Biochemist: A lysine on one strand stands out at this site on Boothiomyces macroporosus arsenate reductase. How does the nanobody meet it?

Target: MRFLFLQKPTCSKCKTILAFLTEKIPNQFEAIDYNTTQLKKEKILEVISLMDKEDLDLVVRRDDFKGQVPTELNALAELLQDPLIMQRPILVDYEKKKAVVGRPLERIYDMFK

Starting nanobody: EVQLVESGGGLVQPGGSLRLSCTTSTSLLNIANMGWYRQAPGKQRELVASIFFTGTTHYADSMKGRFTISRDNARNTVFLEMNNLTTEDTAVYYCNALVWRSGGGNEDYWGQGTQVTVSS

Folding the sequences together gives this model.
Amino acid sequence: MRFLFLQKPTCSKCKTILAFLTEKIPNQFEAIDYNTTQLKKEKILEVISLMDKEDLDLVVRRDDFKGQVPTELNALAELLQDPLIMQRPILVDYEKKKAVVGRPLERIYDMFK
Amino acid sequence: EVQLVESGGGLVQPGGSLRLSCTTSTSLLNIANMGWYRQAPGKQRELVASIFFTGTTHYADSMKGRFTISRDNARNTVFLEMNNLTTEDTAVYYCNALVWRSGGGNEDYWGQGTQVTVSS
Repeated sequence: MRFLFLQKPTCSKCKTILAFLTEKIPNQFEAIDYNTTQLKKEKILEVISLMDKEDLDLVVRRDDFKGQVPTELNALAELLQDPLIMQRPILVDYEKKKAVVGRPLERIYDMFK
Repeated sequence: EVQLVESGGGLVQPGGSLRLSCTTSTSLLNIANMGWYRQAPGKQRELVASIFFTGTTHYADSMKGRFTISRDNARNTVFLEMNNLTTEDTAVYYCNALVWRSGGGNEDYWGQGTQVTVSS
């Protein structure tokens, strides 16, 4: 699949993006509920290694994590194994080598413009 | 400065095989996501395969099963094994490195490309 969509299905923003992706790019994405499917550290490393600074600043849910956010990728990936700390939604485009945190959702819509 | 040098391209008959190599100027394969892209005349550059610094791989759907990406970190080299080639595979093949930087803002490096021509 060209796209990977990381979601928490009970999140309203995730529901909105899932509907958008289903209409826009049917059969081109895999959706993963990272709350019920434990992501391996290696998968998290792949995803965050495709993020720019803006997305790295958004990927930790600050309401749920008050400590210092690691700047080193391995440490950040270890932190993000806790699904309460990982921000959602996230869309990965393997072809363009880009991973985006949809906060605001327009950041994901912009991937298709 | 990071430099990527591709080799192994050339002329091959349909059904043939080629192995492309990409050598990096520095030891970076443990911190870089490497990839092979290709561009046919009049077409956009497209992903062929990626190998992440973790060693995991990703293939474009159309390339799956015929092409294999691999690496040798000790030799700073990434390979693309191409089998059962057709005229549709004729393109310039580019090596790419996405080197992660602390704080984001990944650096994207490209080789100059190697021509692959599939013709009888």

Structural biologist: That is target K97, surrounded by binder Y37, N96, L98 and D108, numbered sequentially rather than by an antibody scheme. Nearby, CDR2 lies against the target helix bearing L45, E46, S49 and L50. The structures are modelled, so every effect on binding is a prediction rather than a measurement.

Biochemist: Binder T56 in CDR2 hydrogen-bonds to target E46. With T56S alone, would binding stay the same?

Structural biologist: No, it is predicted to increase, making this the baseline, the design that mutations build on. Serine keeps the bond, so threonine's methyl seems dispensable, though the contacts don't explain the gain.

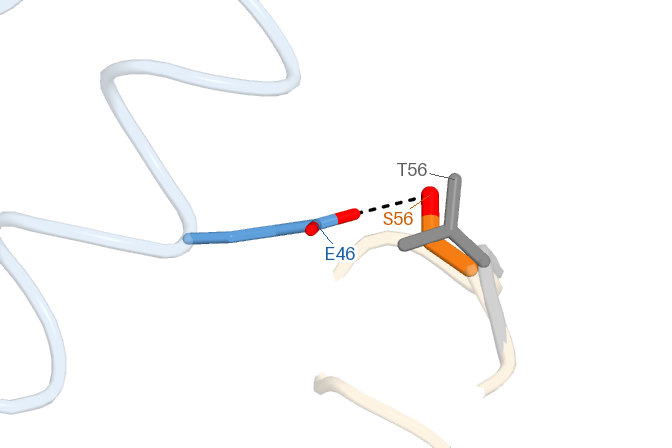
T56S beside target E46, with the old side chain gray, the new one orange and target residues blue. Only one of the repeated predictions is pictured each time, with dashes for its possible hydrogen bonds; the text counts only contacts that most of the models share.

Biochemist: Binder H58 in CDR2 touches target Y94 and hydrogen-bonds to the M1 backbone. Does H58Q improve affinity?

Structural biologist: No, predicted affinity drops sharply, and no reliable pose emerges. Glutamine can hydrogen-bond but probably cannot replace the ring's packing.

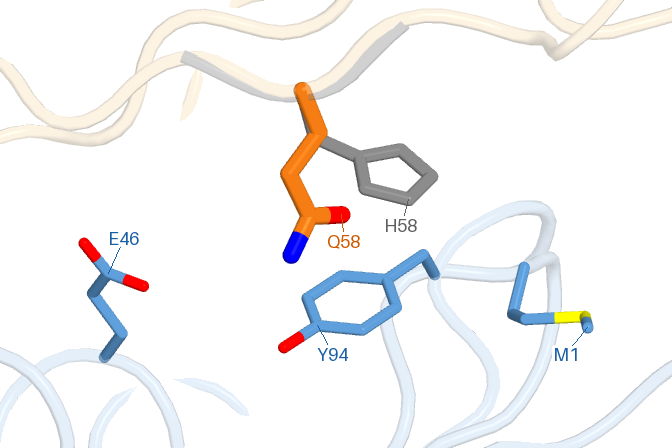
H58Q laid onto the baseline pose, with target M1, E46 and Y94.

Biochemist: Binder F52 in CDR2 rests against target E46, L50 and Y94, while CDR3's G104 grazes target D52, K53 and L56. Does the F52L, G104I mutant hold tighter?

Structural biologist: Seemingly not; its modelled grip loosens. Leucine loses target L50, perhaps for lack of reach, and isoleucine only brushes K53. Either could be responsible.

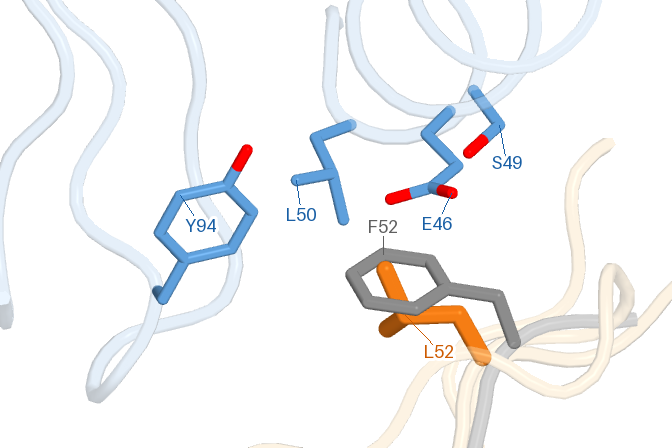
F52L with target E46, S49, L50 and Y94.

Biochemist: Binder S56 bonds to target E46. Would S56R leave binding unchanged?

Structural biologist: No, computed binding falls steeply, with no dependable pose. Despite its complementary charge, arginine may be too long for a spot that accommodates serine and threonine.

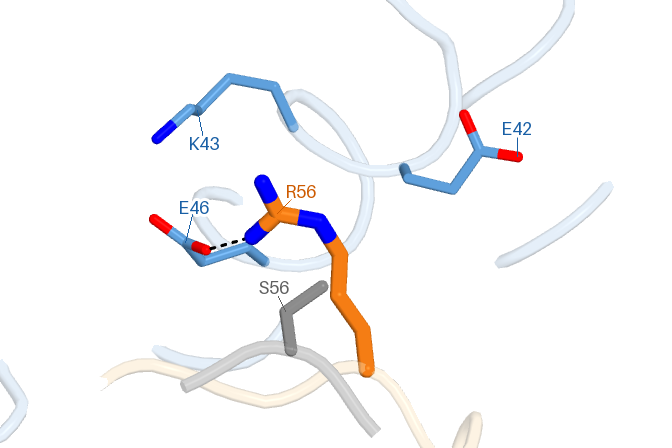
S56R with target E42, K43 and E46.

Biochemist: Binder H58 meets target M1 and Y94, and CDR3's G105 skims target K53. Do H58L and G105N improve affinity?

Structural biologist: No, predicted affinity is far lower, and the binder's placement is uncertain. Losing histidine's polar ring may matter, but the mutations aren't separated.

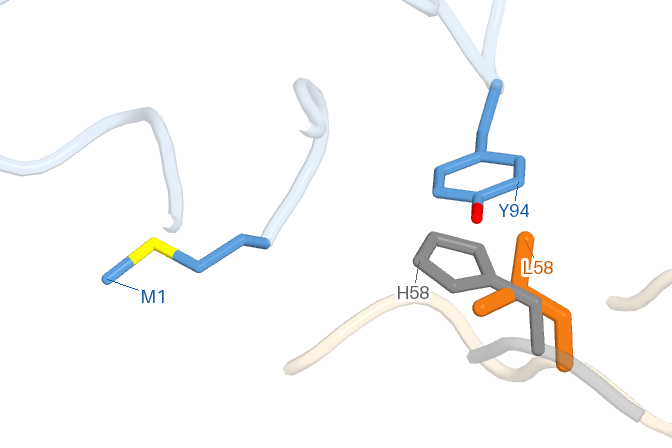
H58L with target M1 and Y94.

Biochemist: Binder A32 in CDR1 has no steady contact, and CDR3's W100 leans on target L56 and L73. Does the A32V, W100F mutant grip more tightly?

Structural biologist: Seemingly yes, by prediction, and it becomes the baseline. Valine reaches target S49, phenylalanine keeps only L73, and binder N33 switches its hydrogen bond from target S49 to K97. Added packing around CDR1 may outweigh the smaller ring.

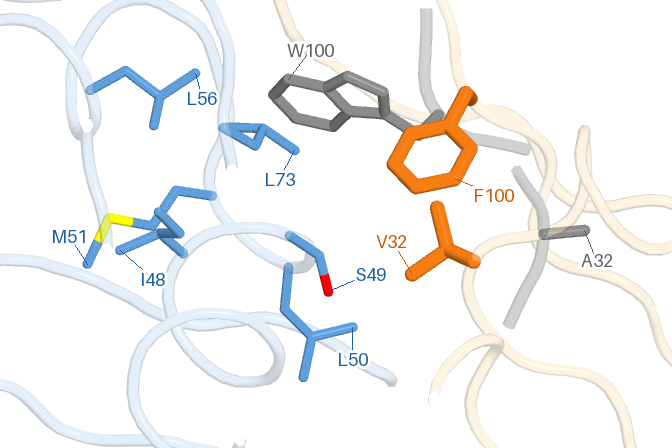
A32V and W100F with target S49, L56 and L73.

Biochemist: Binder N33 in CDR1 now bonds to target K97, and binder F52 covers target E46, L50 and Y94. Would binding hold steady with N33D and F52L?

Structural biologist: No, it is expected to decrease greatly. Aspartate forms a salt bridge with K97, but leucine retains only E46. The charge pair apparently cannot offset lost packing, or is itself costly.

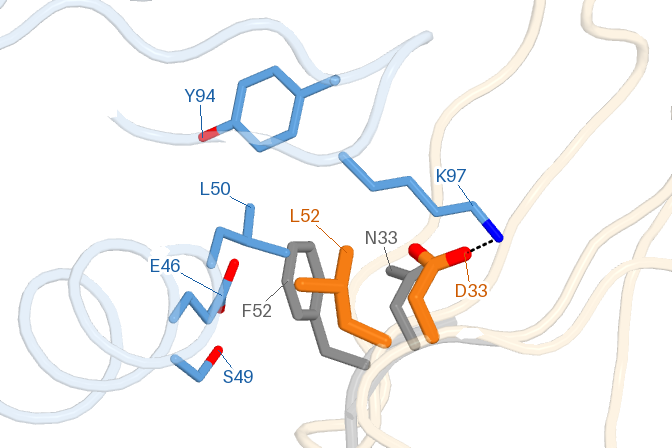
N33D and F52L with target E46, L50, Y94 and K97.

Biochemist: In CDR3, F100 touches target L73, while D108 now lacks a steady partner. Do F100W and D108E improve affinity?

Structural biologist: Yes, predicted affinity improves greatly, and both enter the baseline. Tryptophan spans target I48, S49, L56 and L73, while glutamate finds no lasting contact. The broad ring covering a mostly hydrophobic patch is the likelier cause, though neither mutation is isolated.

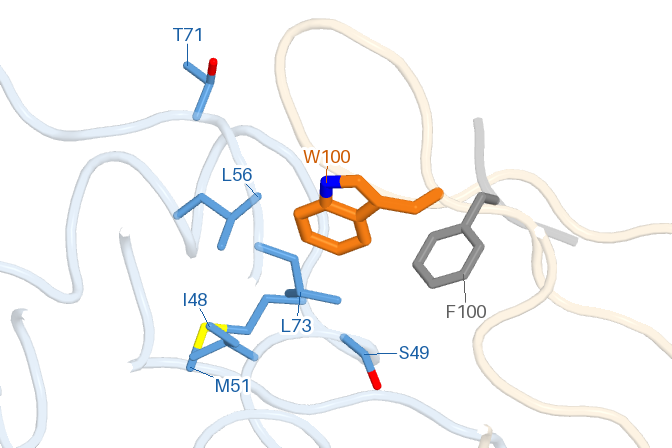
F100W with target I48, S49, L56 and L73.

Biochemist: Binder G35 in CDR1 just brushes target K97. Does G35K hold on more tightly?

Structural biologist: Seemingly not; its computed grip is much looser, without a trustworthy pose. Lysine probably crowds the site and brings like charges together.

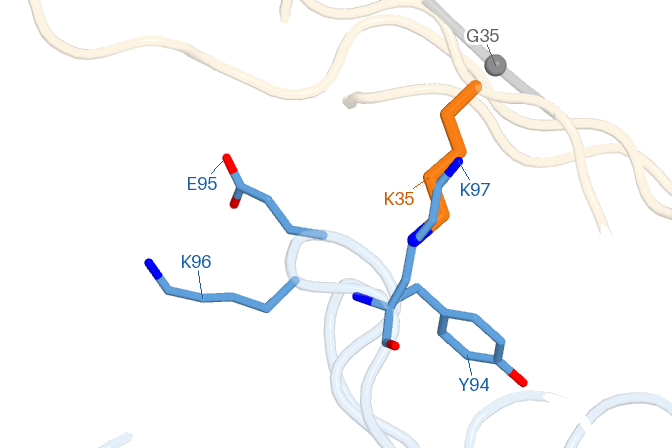
G35K laid onto the baseline pose, with target Y94, E95, K96 and K97.

Biochemist: Binder V32 touches target S49, whose backbone bonds to CDR3's N106. Would V32I with N106S leave binding the same?

Structural biologist: No, predicted binding decreases sharply. Isoleucine still meets S49, but serine loses the bond, presumably being too short. CDR2 also sheds packing, and the blame can't be divided.

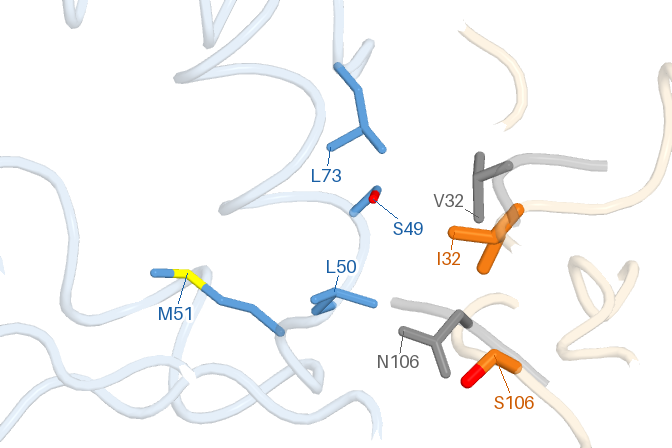
V32I and N106S with target S49, L50, M51 and L73.

Biochemist: Binder N33 lies against target K97 and hydrogen-bonds to it. Does N33E improve affinity?

Structural biologist: No, modelled affinity drops a long way. A salt bridge forms, but contacts with target L45, I48 and L73 are lost. Burying a charge here may cost more than the pairing returns and disturb neighbouring packing.

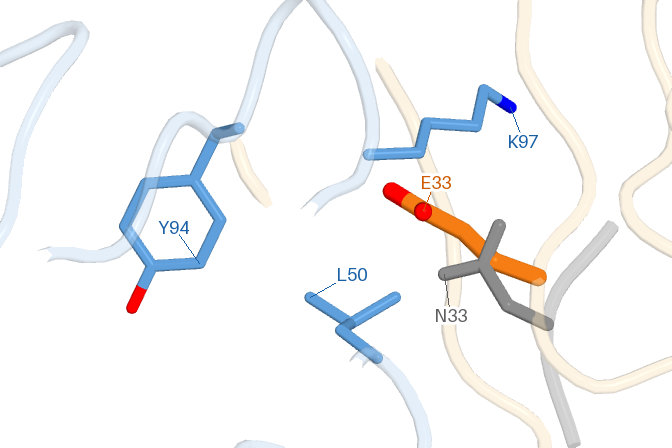
N33E with target L50, Y94 and K97.

Biochemist: Binder G35 grazes target K97, and CDR2's F53 sits on target L45 and L73. Does the G35W, F53Y mutant hold tighter?

Structural biologist: Seemingly not; its predicted hold is far weaker. Tryptophan reaches target L50, K97 and the Y94 backbone, but the pose shifts, tyrosine misses L73, and binder V32 and N33 lose their contacts. Bulk at 35 may push the binder aside.

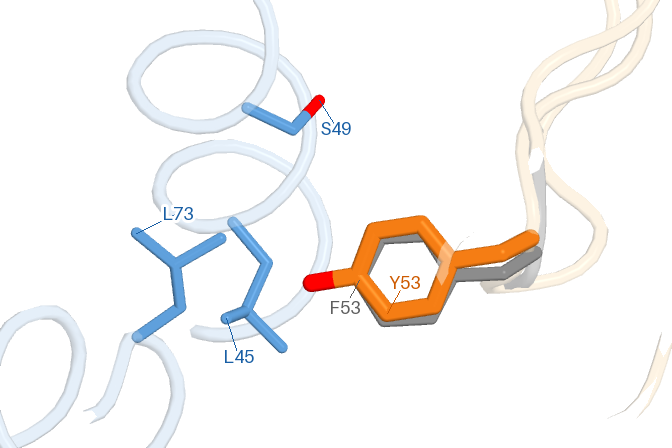
F53Y with target L45, S49 and L73.

Biochemist: Binder N33 holds target K97, and binder F52 meets target E46, L50 and Y94. Would binding be unchanged with N33Y and F52Y?

Structural biologist: No, computed binding plunges, leaving no convincing pose. Two enlarged side chains may overcrowd the interface.

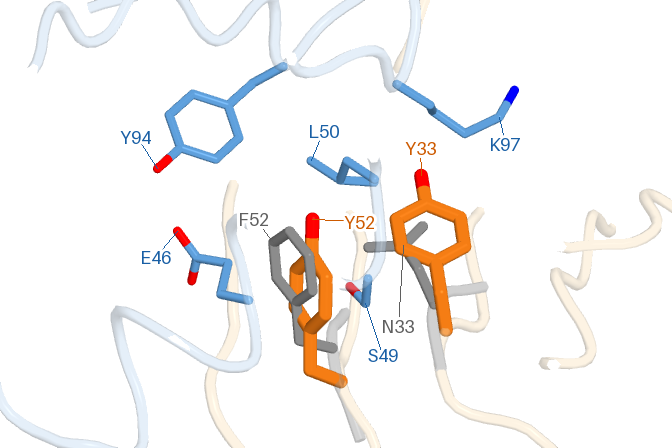
N33Y and F52Y with target E46, L50, Y94 and K97.

Biochemist: Given those same F52 contacts, does F52V alone improve affinity?

Structural biologist: No, predicted affinity falls heavily, and the pose is unresolved. Valine probably cannot span the gap between target L50 and Y94.

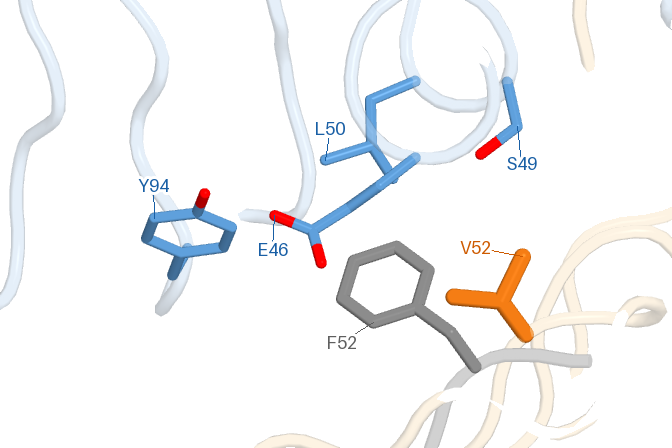
F52V with target E46, S49, L50 and Y94.

Biochemist: Binder H58 rests on target Y94, and CDR3's G103 skims target K53 and T71. Does the H58L, G103H mutant grip harder?

Structural biologist: Seemingly not; its modelled grip loosens greatly. Leucine keeps Y94 and the new histidine grazes K53, but binder F53 and W100 lose some packing. Every mutant replacing H58 suffers, suggesting its ring matters, though G103H may contribute.

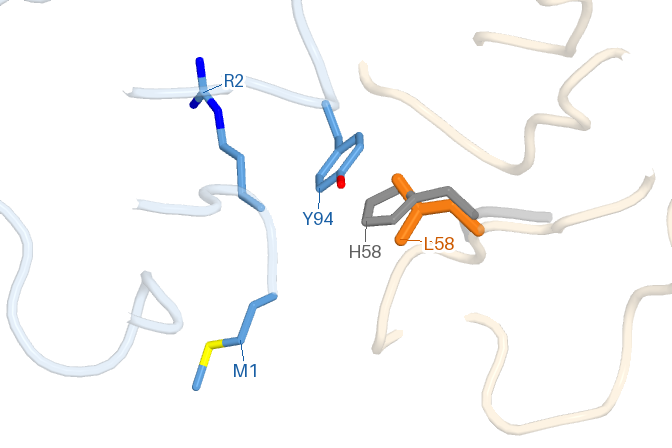
H58L with target M1, R2 and Y94.

Biochemist: Binder V32 sits against target S49. If V32K were the only difference, would binding stay level?

Structural biologist: No, it is predicted to decrease. Lysine adds a bond to the S49 backbone, but contacts with target L45, I48 and L73 are lost, probably outweighing it.

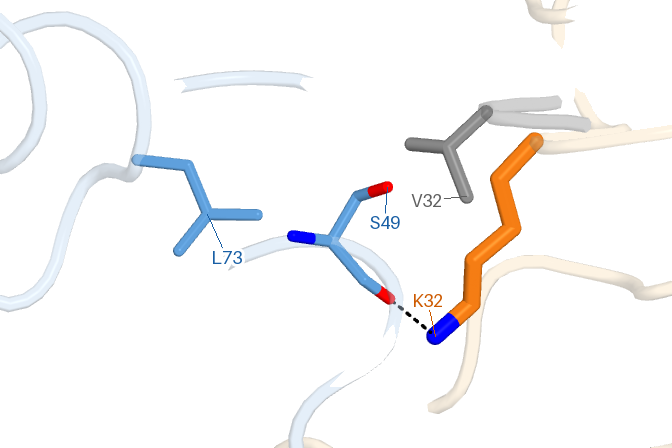
V32K with target S49 and L73.

Biochemist: Binder F52 contacts target E46, L50 and Y94, while binder G103 brushes target K53 and T71. Do F52Y and G103P raise affinity?

Structural biologist: No, expected affinity is much lower. Tyrosine loses Y94, and proline only skims target L56, T71 and L73. The hydroxyl may fit poorly, or proline may constrain the loop.

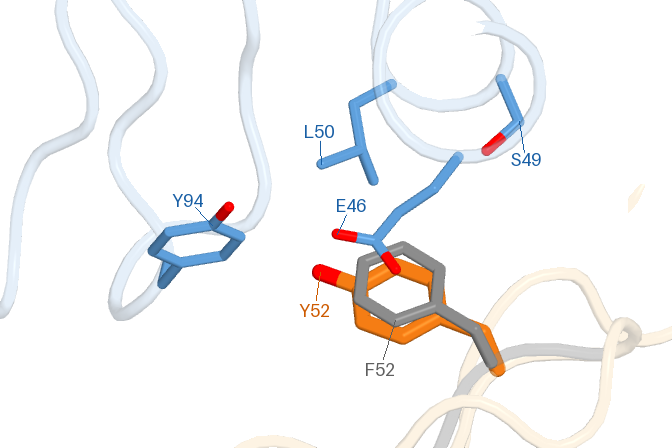
F52Y with target E46, S49, L50 and Y94.

Biochemist: In CDR3, L98 flanks target K97, and N106 bonds to the target's S49 backbone. Does the L98H, N106L mutant hold more tightly?

Structural biologist: Seemingly not; its predicted grip weakens severely, with no settled pose. Leucine's side chain cannot make asparagine's bond, and histidine may suit K97's hydrocarbon stem less well.

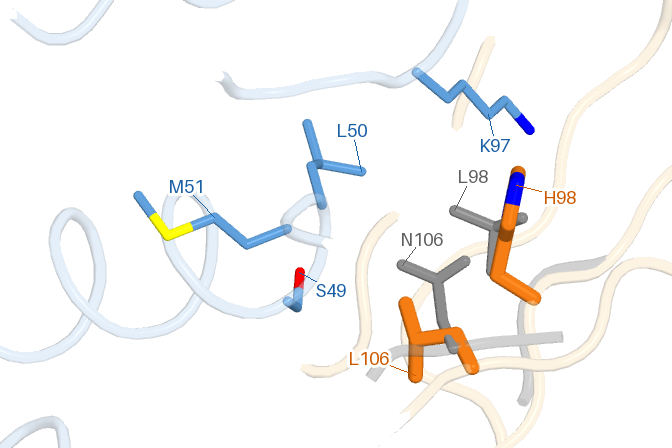
L98H and N106L laid onto the baseline pose, with target S49 and K97.

Biochemist: Which design comes out best overall?

Structural biologist: The one carrying A32V, T56S and D108E, with W100 restored. It has a confidently modelled interface and is predicted to bind far better than the start.

Final nanobody: EVQLVESGGGLVQPGGSLRLSCTTSTSLLNIVNMGWYRQAPGKQRELVASIFFTGSTHYADSMKGRFTISRDNARNTVFLEMNNLTTEDTAVYYCNALVWRSGGGNEEYWGQGTQVTVSS

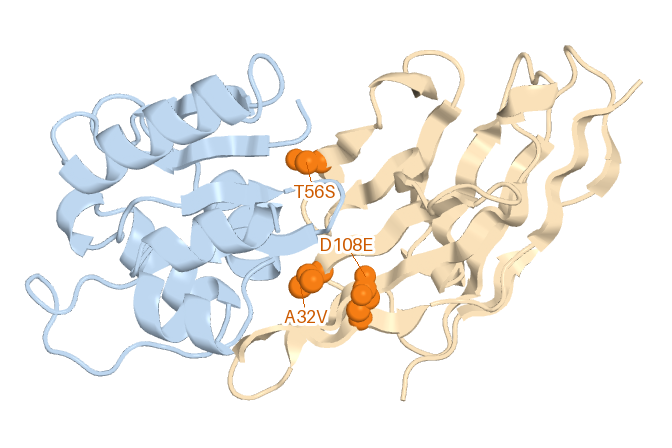
The final complex, with the target pale blue, the binder pale orange and side chains differing from the start as orange spheres.

Biochemist: What does this target want from a binder?

Structural biologist: The predictions favor aromatic packing: binder F52 against target E46, L50 and Y94, binder H58 against Y94, and binder F53 and W100 over the patch around target L73. They favor a small hydroxyl at binder 56 for target E46, and binder V32 and N106 for target S49. Around target K97, the preferred design uses neutral N33, Y37, N96 and L98.

They argue against bulk at binder 35, long basic side chains at 32 or 56, acids at 33, and the replacements tried at 52 and 58. A new salt bridge or hydrogen bond is not expected to help here when it costs hydrophobic packing.